# Substitutions in a nanobody designed against a plant P-loop hydrolase

Target, a P-loop containing nucleoside triphosphate hydrolase from Asteroideae (possibly a single domain): MIGIWGMGGGGKTTLARAVYVHISTYFDCKSFIENVSEASKKFGLKELQEQVLSDVLYDENIYVKSVSDGKNLMKKILPSRKVLVVLDDVDDIEQLEALAGGPNWFTPGSKIIITTRDTHVLVAHHVKFIYNIN

Starting nanobody (VHH, 119 residues): EVQLVESGGGLVQPGGSLRLSCAASGRTSDVLFYGWFRQAPGQEREFVALIFPSDDATDYSDSAKGRFTISRDNAKNTVYLQMNSLKPEDTGVYFCAAGDDTPDFEQYWGQGTQVTVSS

Backbone model:
């Protein structure tokens, strides 16, 4: 089960973190990626994939050799756990495709929270995500 | 589905106080959180305060902390925002919001209530 929730405006990271902290005990694993738009430019998407996988597997030694490799690893690993993932301040659909690319990445009961300043990114990803799950 | 109706907005002088109300109806048992957001002219909507119905835990934006208090009357399904020490920069349309804990993780918004702080 995948929930997607978009929020525009100031204070969205504060809201997302408060919700994340409050509900995280209901999940097997959790990952919060702060400021995806800036972090992806600074470190690259494969580094963010490593962070999500490390959080989910509780293993700091996760290596991702390419964004494509990271997508494949996430498809294999994420469905085995009930995960809570927050992708904060997403501004490009490529970021969502790399970090939460489809409904088959997740098991029922997992939740994906996306904050964005660009509602078009949320609408496009939301339609694609919900349709394929259900 | 959750319906939200705000009230309590108005004109107030700097330093004054207002209490906003948000009446919730519908599937309120599935609500994970209620929140208040505000939007000044020409600005994006910004977070003000959050409350979780399960344990009444709260959180606030930096601009609201110390001046605003979010609270809830469980029996009336009503969420309040007590706003004290109001400043002109608090002017805007205040929206009540709810996020549910269903598989779809839907969010709901009220129509907003205008708050104007001016001398």
């Amino acid at each position: 089960m995948i929930g997607i929730w978009g929020m525009g405006g100031g204070g969205k990271t504060t809201l997302a973190r408060a919700v994340y902290v409050h509900i995280s005990t209901y999940f097997d694993c959790k990952s919060f990626i702060e400021n995806v738009s800036e972090a992806s430019k600074k470190f690259g998407l494969k580094e963010l994939q490593e962070q999500v996988l490390s959080d989910v597997l509780y293993d700091e030694n996760i290596y991702v050799k390419s964004v494509s490799d990271g997508k494949n690893l996430m498809k294999k690993i994420l469905p085995s756990r009930k995960v809570l993932v927050v992708l904060d301040d997403v501004d490009d659909i490529e970021q969502l495709e790399a970090l939460a690319g489809g409904p088959n990445w997740f098991t029922p009961g997992s939740k994906i929270i996306i904050t964005t300043r660009d509602t078009h990114v949320l609408v496009a990803h939301h339609v694609k995500f919900i349709y394929n799950i259900n | 589905e959750v319906q939200l109706v705000e009230s309590g907005g108005g004109l107030v002088q700097p330093g004054g106080s207002l209490r906003l109300s948000c009446a919730a109806s519908g599937r309120t048992s599935d609500v994970l959180f209620y929140g208040w957001f505000r939007q000044a002219p020409g600005q994006e909507r910004e977070f003000v305060a959050l409350i979780f119905p399960s344990d009444d835990a709260t959180d606030y934006s930096d601009s609201a902390k110390g001046r605003f208090t979010i609270s809830r009357d469980n029996a009336k399904n009503t969420v309040y925002l007590q706003m004290n020490s109001l400043k002109p920069e608090d002017t805007g349309v205040y929206f009540c919001a709810a996020g549910d804990d269903t598989p779809d993780f839907e969010q709901y918004w009220g129509q907003g209530t205008q708050v104007t702080v001016s001398s």

The site comprised the target's N-terminal strand (G3 to W5), the glycine-rich loop after it, a helical face running from T14 to I23, and a second strand bearing K111 and I113. The nanobody approached it with all three CDRs and the framework residues F37, R45 and F47. Residues are numbered sequentially along each chain, without an antibody numbering scheme.

Every structure and binding outcome described here was computed rather than measured. Each variant was made from, and compared with, the baseline, meaning the best design up to that point. All substitutions are in the binder.

## 1. F52Q

F52Q was predicted to destabilize the complex. In the starting design, F52 of CDR2 lay against V19 and H22 on the target helix, whereas the glutamine variant could not be placed reliably on the target. A flexible, polar amide is probably a poor substitute for a flat ring on this partly nonpolar surface. F52 was retained.

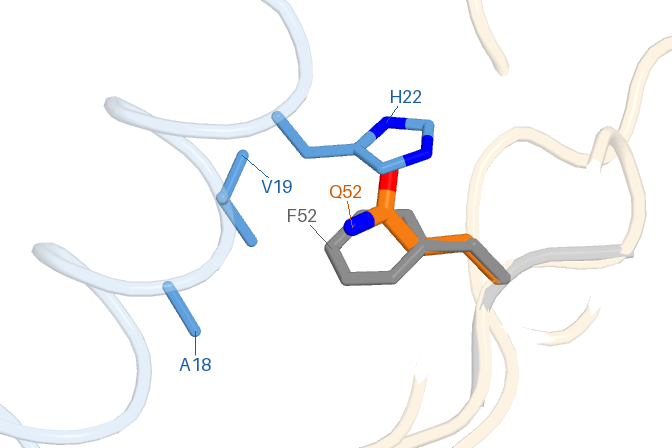
F52Q laid onto the earlier design's pose near target A18, V19 and H22, with the old side chain gray, the new one orange and target residues blue. Dashes in these pictures mark polar contacts in a single prediction; the text goes by what most predictions agree on, which may be fewer bonds.

## 2. L32V/F105Y

The model suggested that L32V/F105Y hindered recognition of the target. L32 of CDR1 had contacted target I23, and F105 of CDR3 had rested on target G3, W5, K111 and I113. No dependable binding mode emerged for the variant. Valine shortens the reach toward I23, and tyrosine brings a hydroxyl to a largely nonpolar patch. Either could have been responsible, and neither was kept.

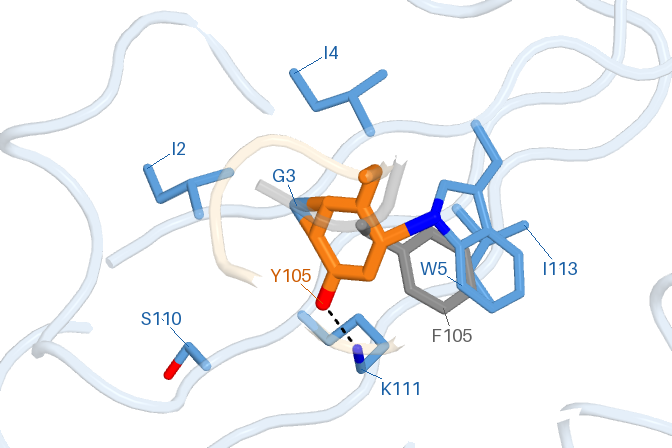
F105Y with nearby target residues, including G3, W5, K111 and I113.

## 3. F52Q/D55Q

For F52Q/D55Q, the computed verdict was an impaired binder. The pair removed both the ring that covered target V19 and H22 and the CDR2 carboxylate that hydrogen-bonded to H22, and the binder's position became uncertain. Since F52Q had done the same alone, the effect of D55Q could not be separated. The baseline stood.

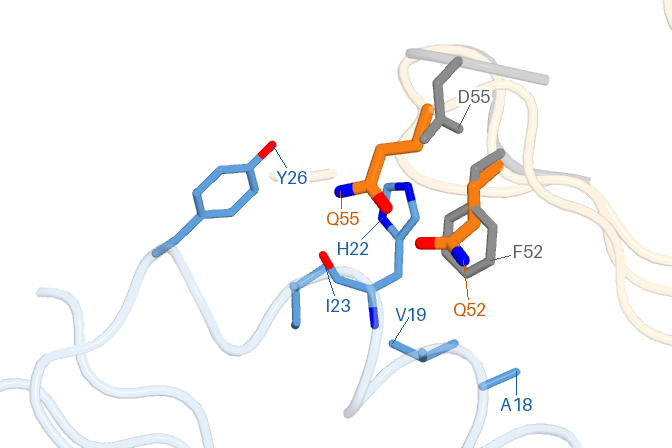
F52Q/D55Q laid onto the earlier design's pose beside target A18, V19, H22, I23 and Y26.

## 4. D101Y

D101Y gave a less stable complex in the prediction. D101 of CDR3 had formed a salt bridge with target K111, and with tyrosine there the model found no convincing arrangement of the two chains. Loss of the charge pair, the bulk of the ring, or both may have unsettled the loop. The aspartate was kept.

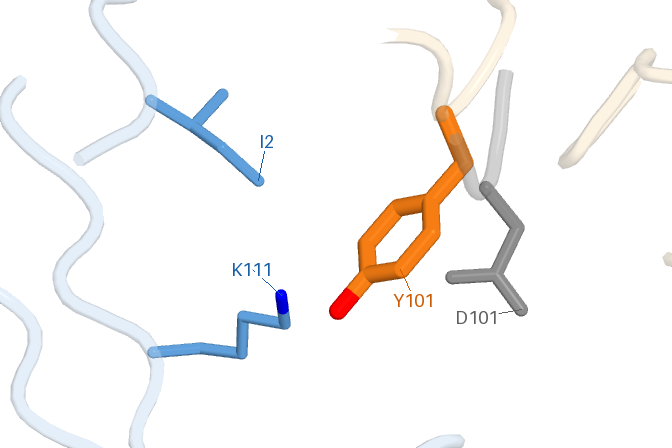
D101Y beside target I2 and K111.

## 5. F52L

According to the model, F52L weakened recognition. Leucine preserved the hydrophobic character of the side chain that had covered target V19 and H22, yet the binding geometry was again unresolved. Hydrophobicity alone therefore seemed insufficient, and the breadth and flatness of the ring probably mattered. F52L was discarded.

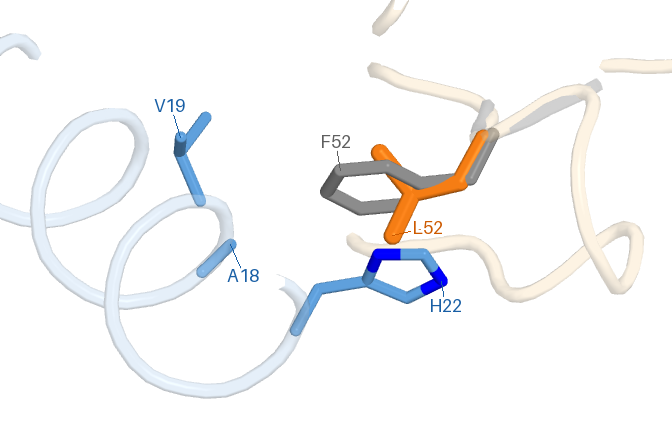
F52L laid onto the earlier design's pose near target A18, V19 and H22.

## 6. F105K

The F105K variant was predicted to be a poorer binder. F105 had spanned two target strands, meeting G3 and W5 on one and K111 and I113 on the other. With lysine, no trustworthy complex was obtained. The substitution removed an aromatic surface and introduced a positive charge near target K111, both plausibly unfavorable. It was not adopted.

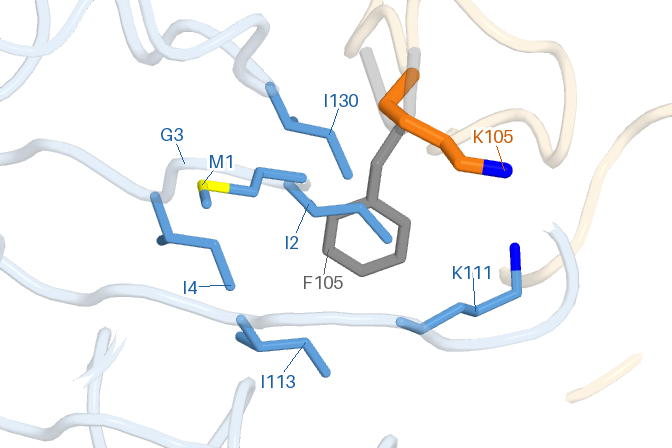
F105K with nearby target residues, including G3, K111 and I113.

## 7. L50V/T102F

L50V/T102F stabilized the modelled complex. In CDR2, V50 maintained the contact that leucine had made with target L15, showing that a smaller aliphatic side chain could serve there. In CDR3, F102 only grazed target K111, as threonine had. These contacts did not explain the gain, and neither substitution was tested alone. Both entered the baseline.

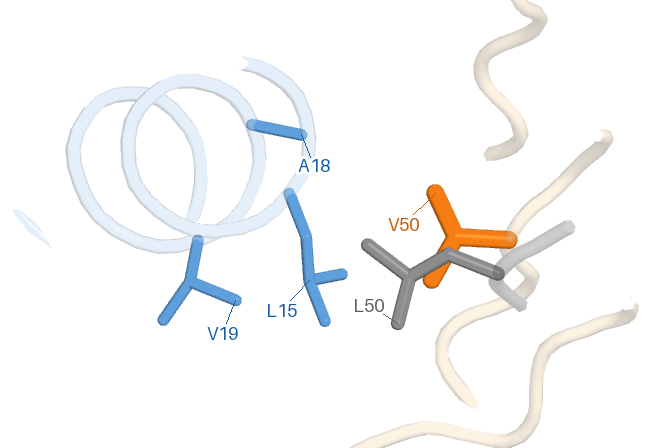
L50V beside target L15, A18 and V19.

## 8. G99L

The model indicated that G99L enhanced recognition of the target. G99 of CDR3 had made no consistent contact, whereas leucine reached target W5, which binder F33 and F105 had contacted from the start. The new side chain probably buried more of the indole, and replacing glycine may also have stiffened the loop. G99L was carried forward.

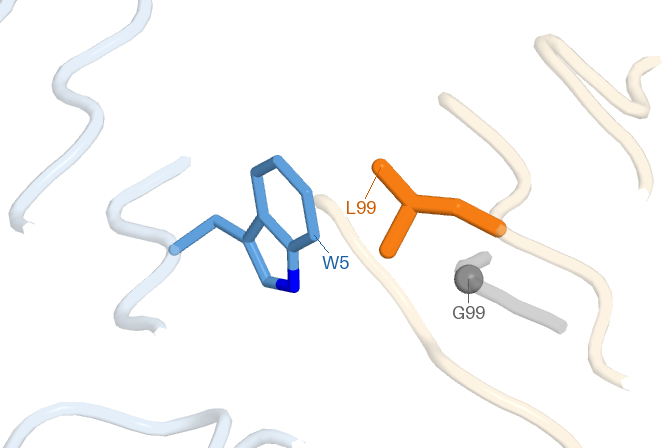
G99L next to target W5.

## 9. D59V

The computed verdict on D59V was an improved binder. In the baseline, D59 of CDR2 made only marginal contact with target A18, and valine lightly brushed both T14 and A18. Removing a charge from beside these small, uncharged side chains may have eased their burial.

The interface also changed in CDR3, where D101 lost its salt bridge to target K111, and both D101 and P103 gained backbone hydrogen bonds to that residue. The benefit may thus have been partly indirect. D59V joined the baseline.

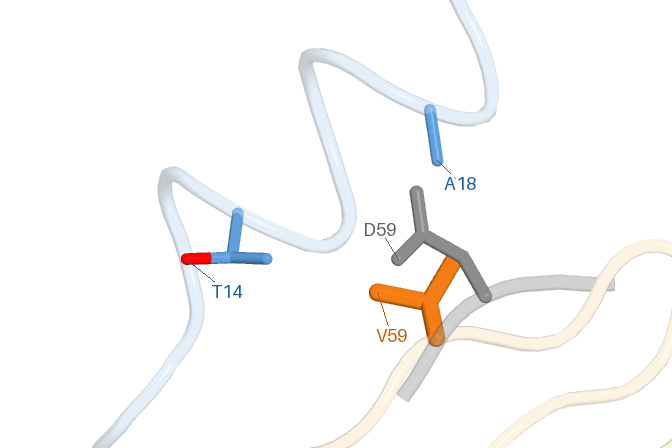
D59V beside target T14 and A18.

## 10. D101V

D101V was expected to destabilize the complex. The backbone hydrogen bond between D101 and target K111 disappeared, and valine made no lasting contact. The binder shifted, and although its D104 formed a salt bridge with K111, F33 lost target W5 and L15, and F37 lost L15.

Valine has the same backbone groups as aspartate, so the side chain probably acted through the conformation of CDR3 in this background. The new charge pair apparently did not offset the lost hydrophobic packing, and D101 was retained.

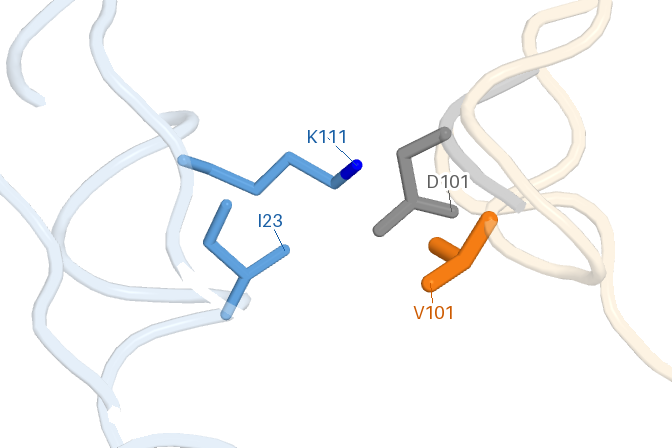
D101V near target I23 and K111.

## 11. L32A/D104N

The model suggested that L32A/D104N hindered recognition. L32 had covered target V19 and I23, whereas alanine scarcely reached I23. In CDR3, D104 had lain against target M1, and asparagine instead made a backbone hydrogen bond to K111.

The binder moved, bringing its E44 against target T119 and its D101 and F102 against target Y26. Meanwhile, F33 left target L15, and the backbone hydrogen bonds from D101 and P103 to K111 were lost. As in variant 2, a shorter side chain at position 32 accompanied a poorer prediction, but in neither case was it isolated. The pair was dropped.

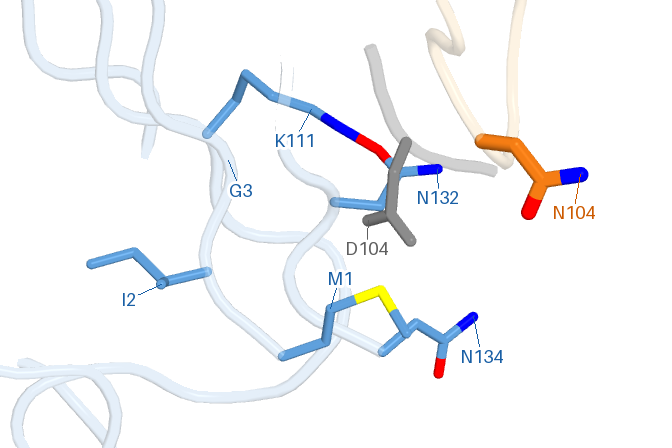
D104N with nearby target residues, including M1, G3 and K111.

## 12. D101V/D104F

D101V/D104F was judged a roughly equivalent binder in the prediction. V101 lay against target K111 in place of the backbone hydrogen bond, and F104 contacted target M1 as aspartate had. Binder F102 gained contacts with target I23, Y26 and F27.

Because D101V alone had been unfavorable, D104F appeared to compensate for it, perhaps by letting CDR3 adopt a more hydrophobic mode of contact. With no net gain, the baseline was unchanged.

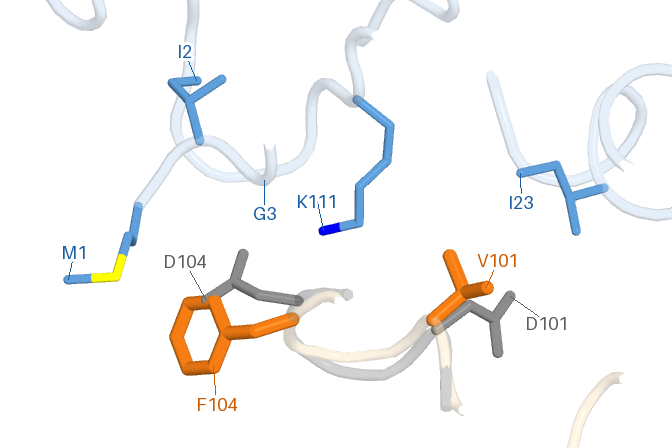
D101V/D104F beside target M1, I2, G3, I23 and K111.

## 13. F52V

F52V was predicted to destabilize the complex severely. In this baseline F52 covered target A18, V19 and H22, and with valine the model could not settle on a binding mode. A short, branched side chain presumably could not span that stretch of helix, consistent with the glutamine and leucine results. F52 stayed.

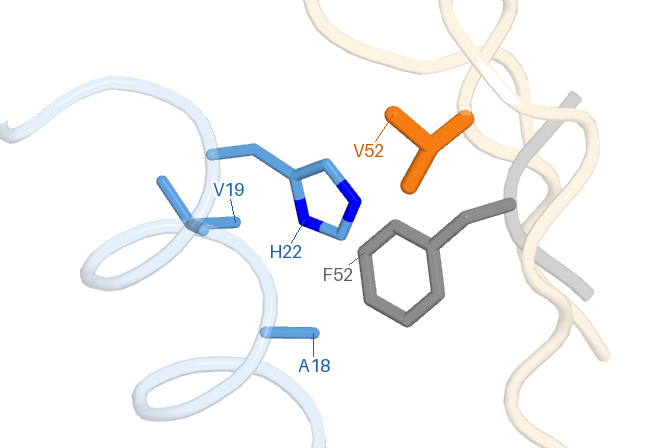
F52V beside target A18, V19 and H22.

## 14. F105W

In the model, F105W impaired recognition of the target. F105 had fitted among target G3, I4, W5, I23, K111 and I113, of which tryptophan kept only I23 and K111. The binder was displaced, separating its F37 from target L15 and its L99 from target W5, and breaking the backbone hydrogen bond between D101 and K111. The larger ring system probably did not fit the space that phenylalanine occupied, and it was not kept.

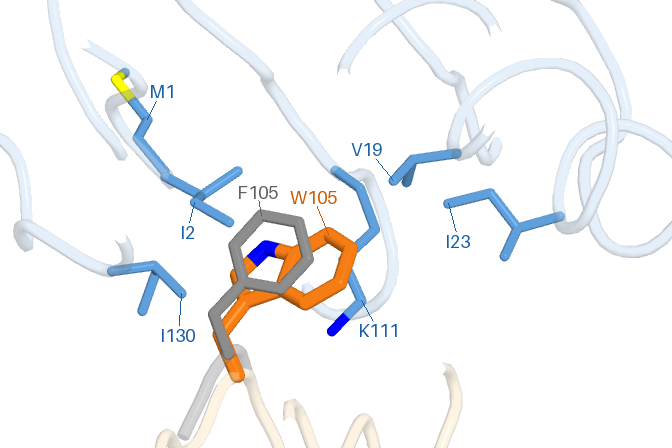
F105W, with the old binder laid onto the new pose, near target residues including V19, I23 and K111.

## 15. D104F/Q107E

The computed verdict on D104F/Q107E was an essentially equivalent binder. Position 104 exchanged its contact with target M1 for a glancing one with K111, and position 107 of CDR3 moved from target N132 to F129. Both positions may be fairly tolerant, although opposing effects could have cancelled. The baseline was retained.

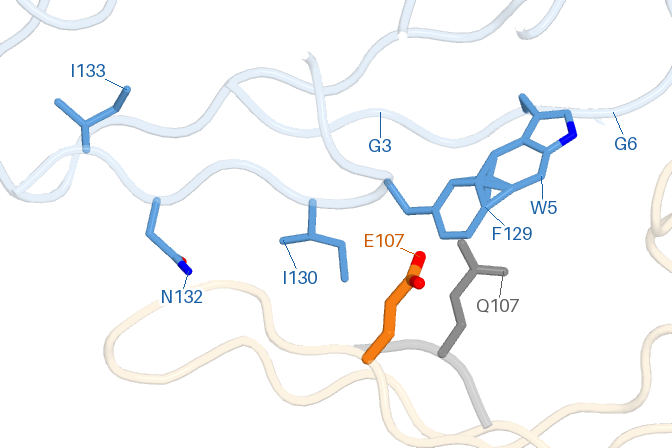
Q107E with nearby target residues, including W5, F129 and N132.

## Final design

The best design was variant 9, carrying L50V/D59V/G99L/T102F. It was predicted to bind far better than the starting nanobody, although its modelled interface was only moderately confident.

Final sequence: EVQLVESGGGLVQPGGSLRLSCAASGRTSDVLFYGWFRQAPGQEREFVAVIFPSDDATVYSDSAKGRFTISRDNAKNTVYLQMNSLKPEDTGVYFCAALDDFPDFEQYWGQGTQVTVSS

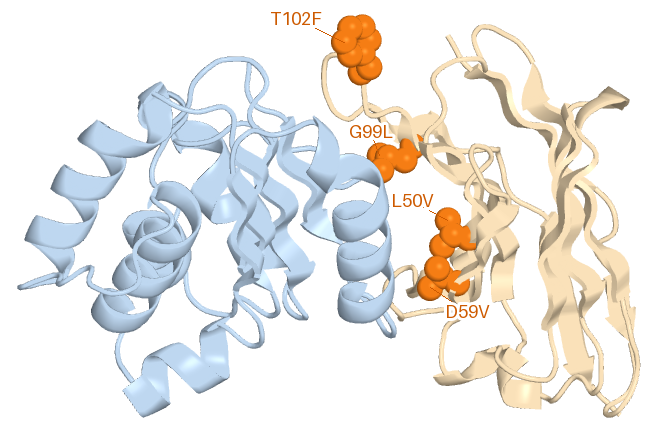
The final complex, with the target pale blue, the binder pale orange and side chains that differ from the start shown as orange spheres.

## What the predictions favored

The predictions favored a largely hydrophobic interface built around two binder phenylalanines. F52 covered target A18, V19 and H22, while F105 filled the space among G3, I4, W5, I23, K111 and I113. Target W5 was best covered further by a nonpolar side chain such as L99. Binder F33, F37, F47 and V50 surrounded target L15, and L32 reached V19 and I23. At position 59, near target T14 and A18, valine was preferred to aspartate.

Polar contacts complemented this packing, with binder D55 hydrogen-bonded to target H22, and D101 and P103 forming backbone hydrogen bonds to K111. A salt bridge to K111 was dispensable, and positions 104 and 107 appeared to allow some variation.

The predictions argued against smaller or nonaromatic side chains at 52, charge or extra bulk at 105, and replacing D101 without a compensating change. Less certainly, they also disfavored shortening L32 or adding a hydroxyl at 105. New peripheral contacts did not make up for shifts that loosened the binder's packing against target W5 or L15.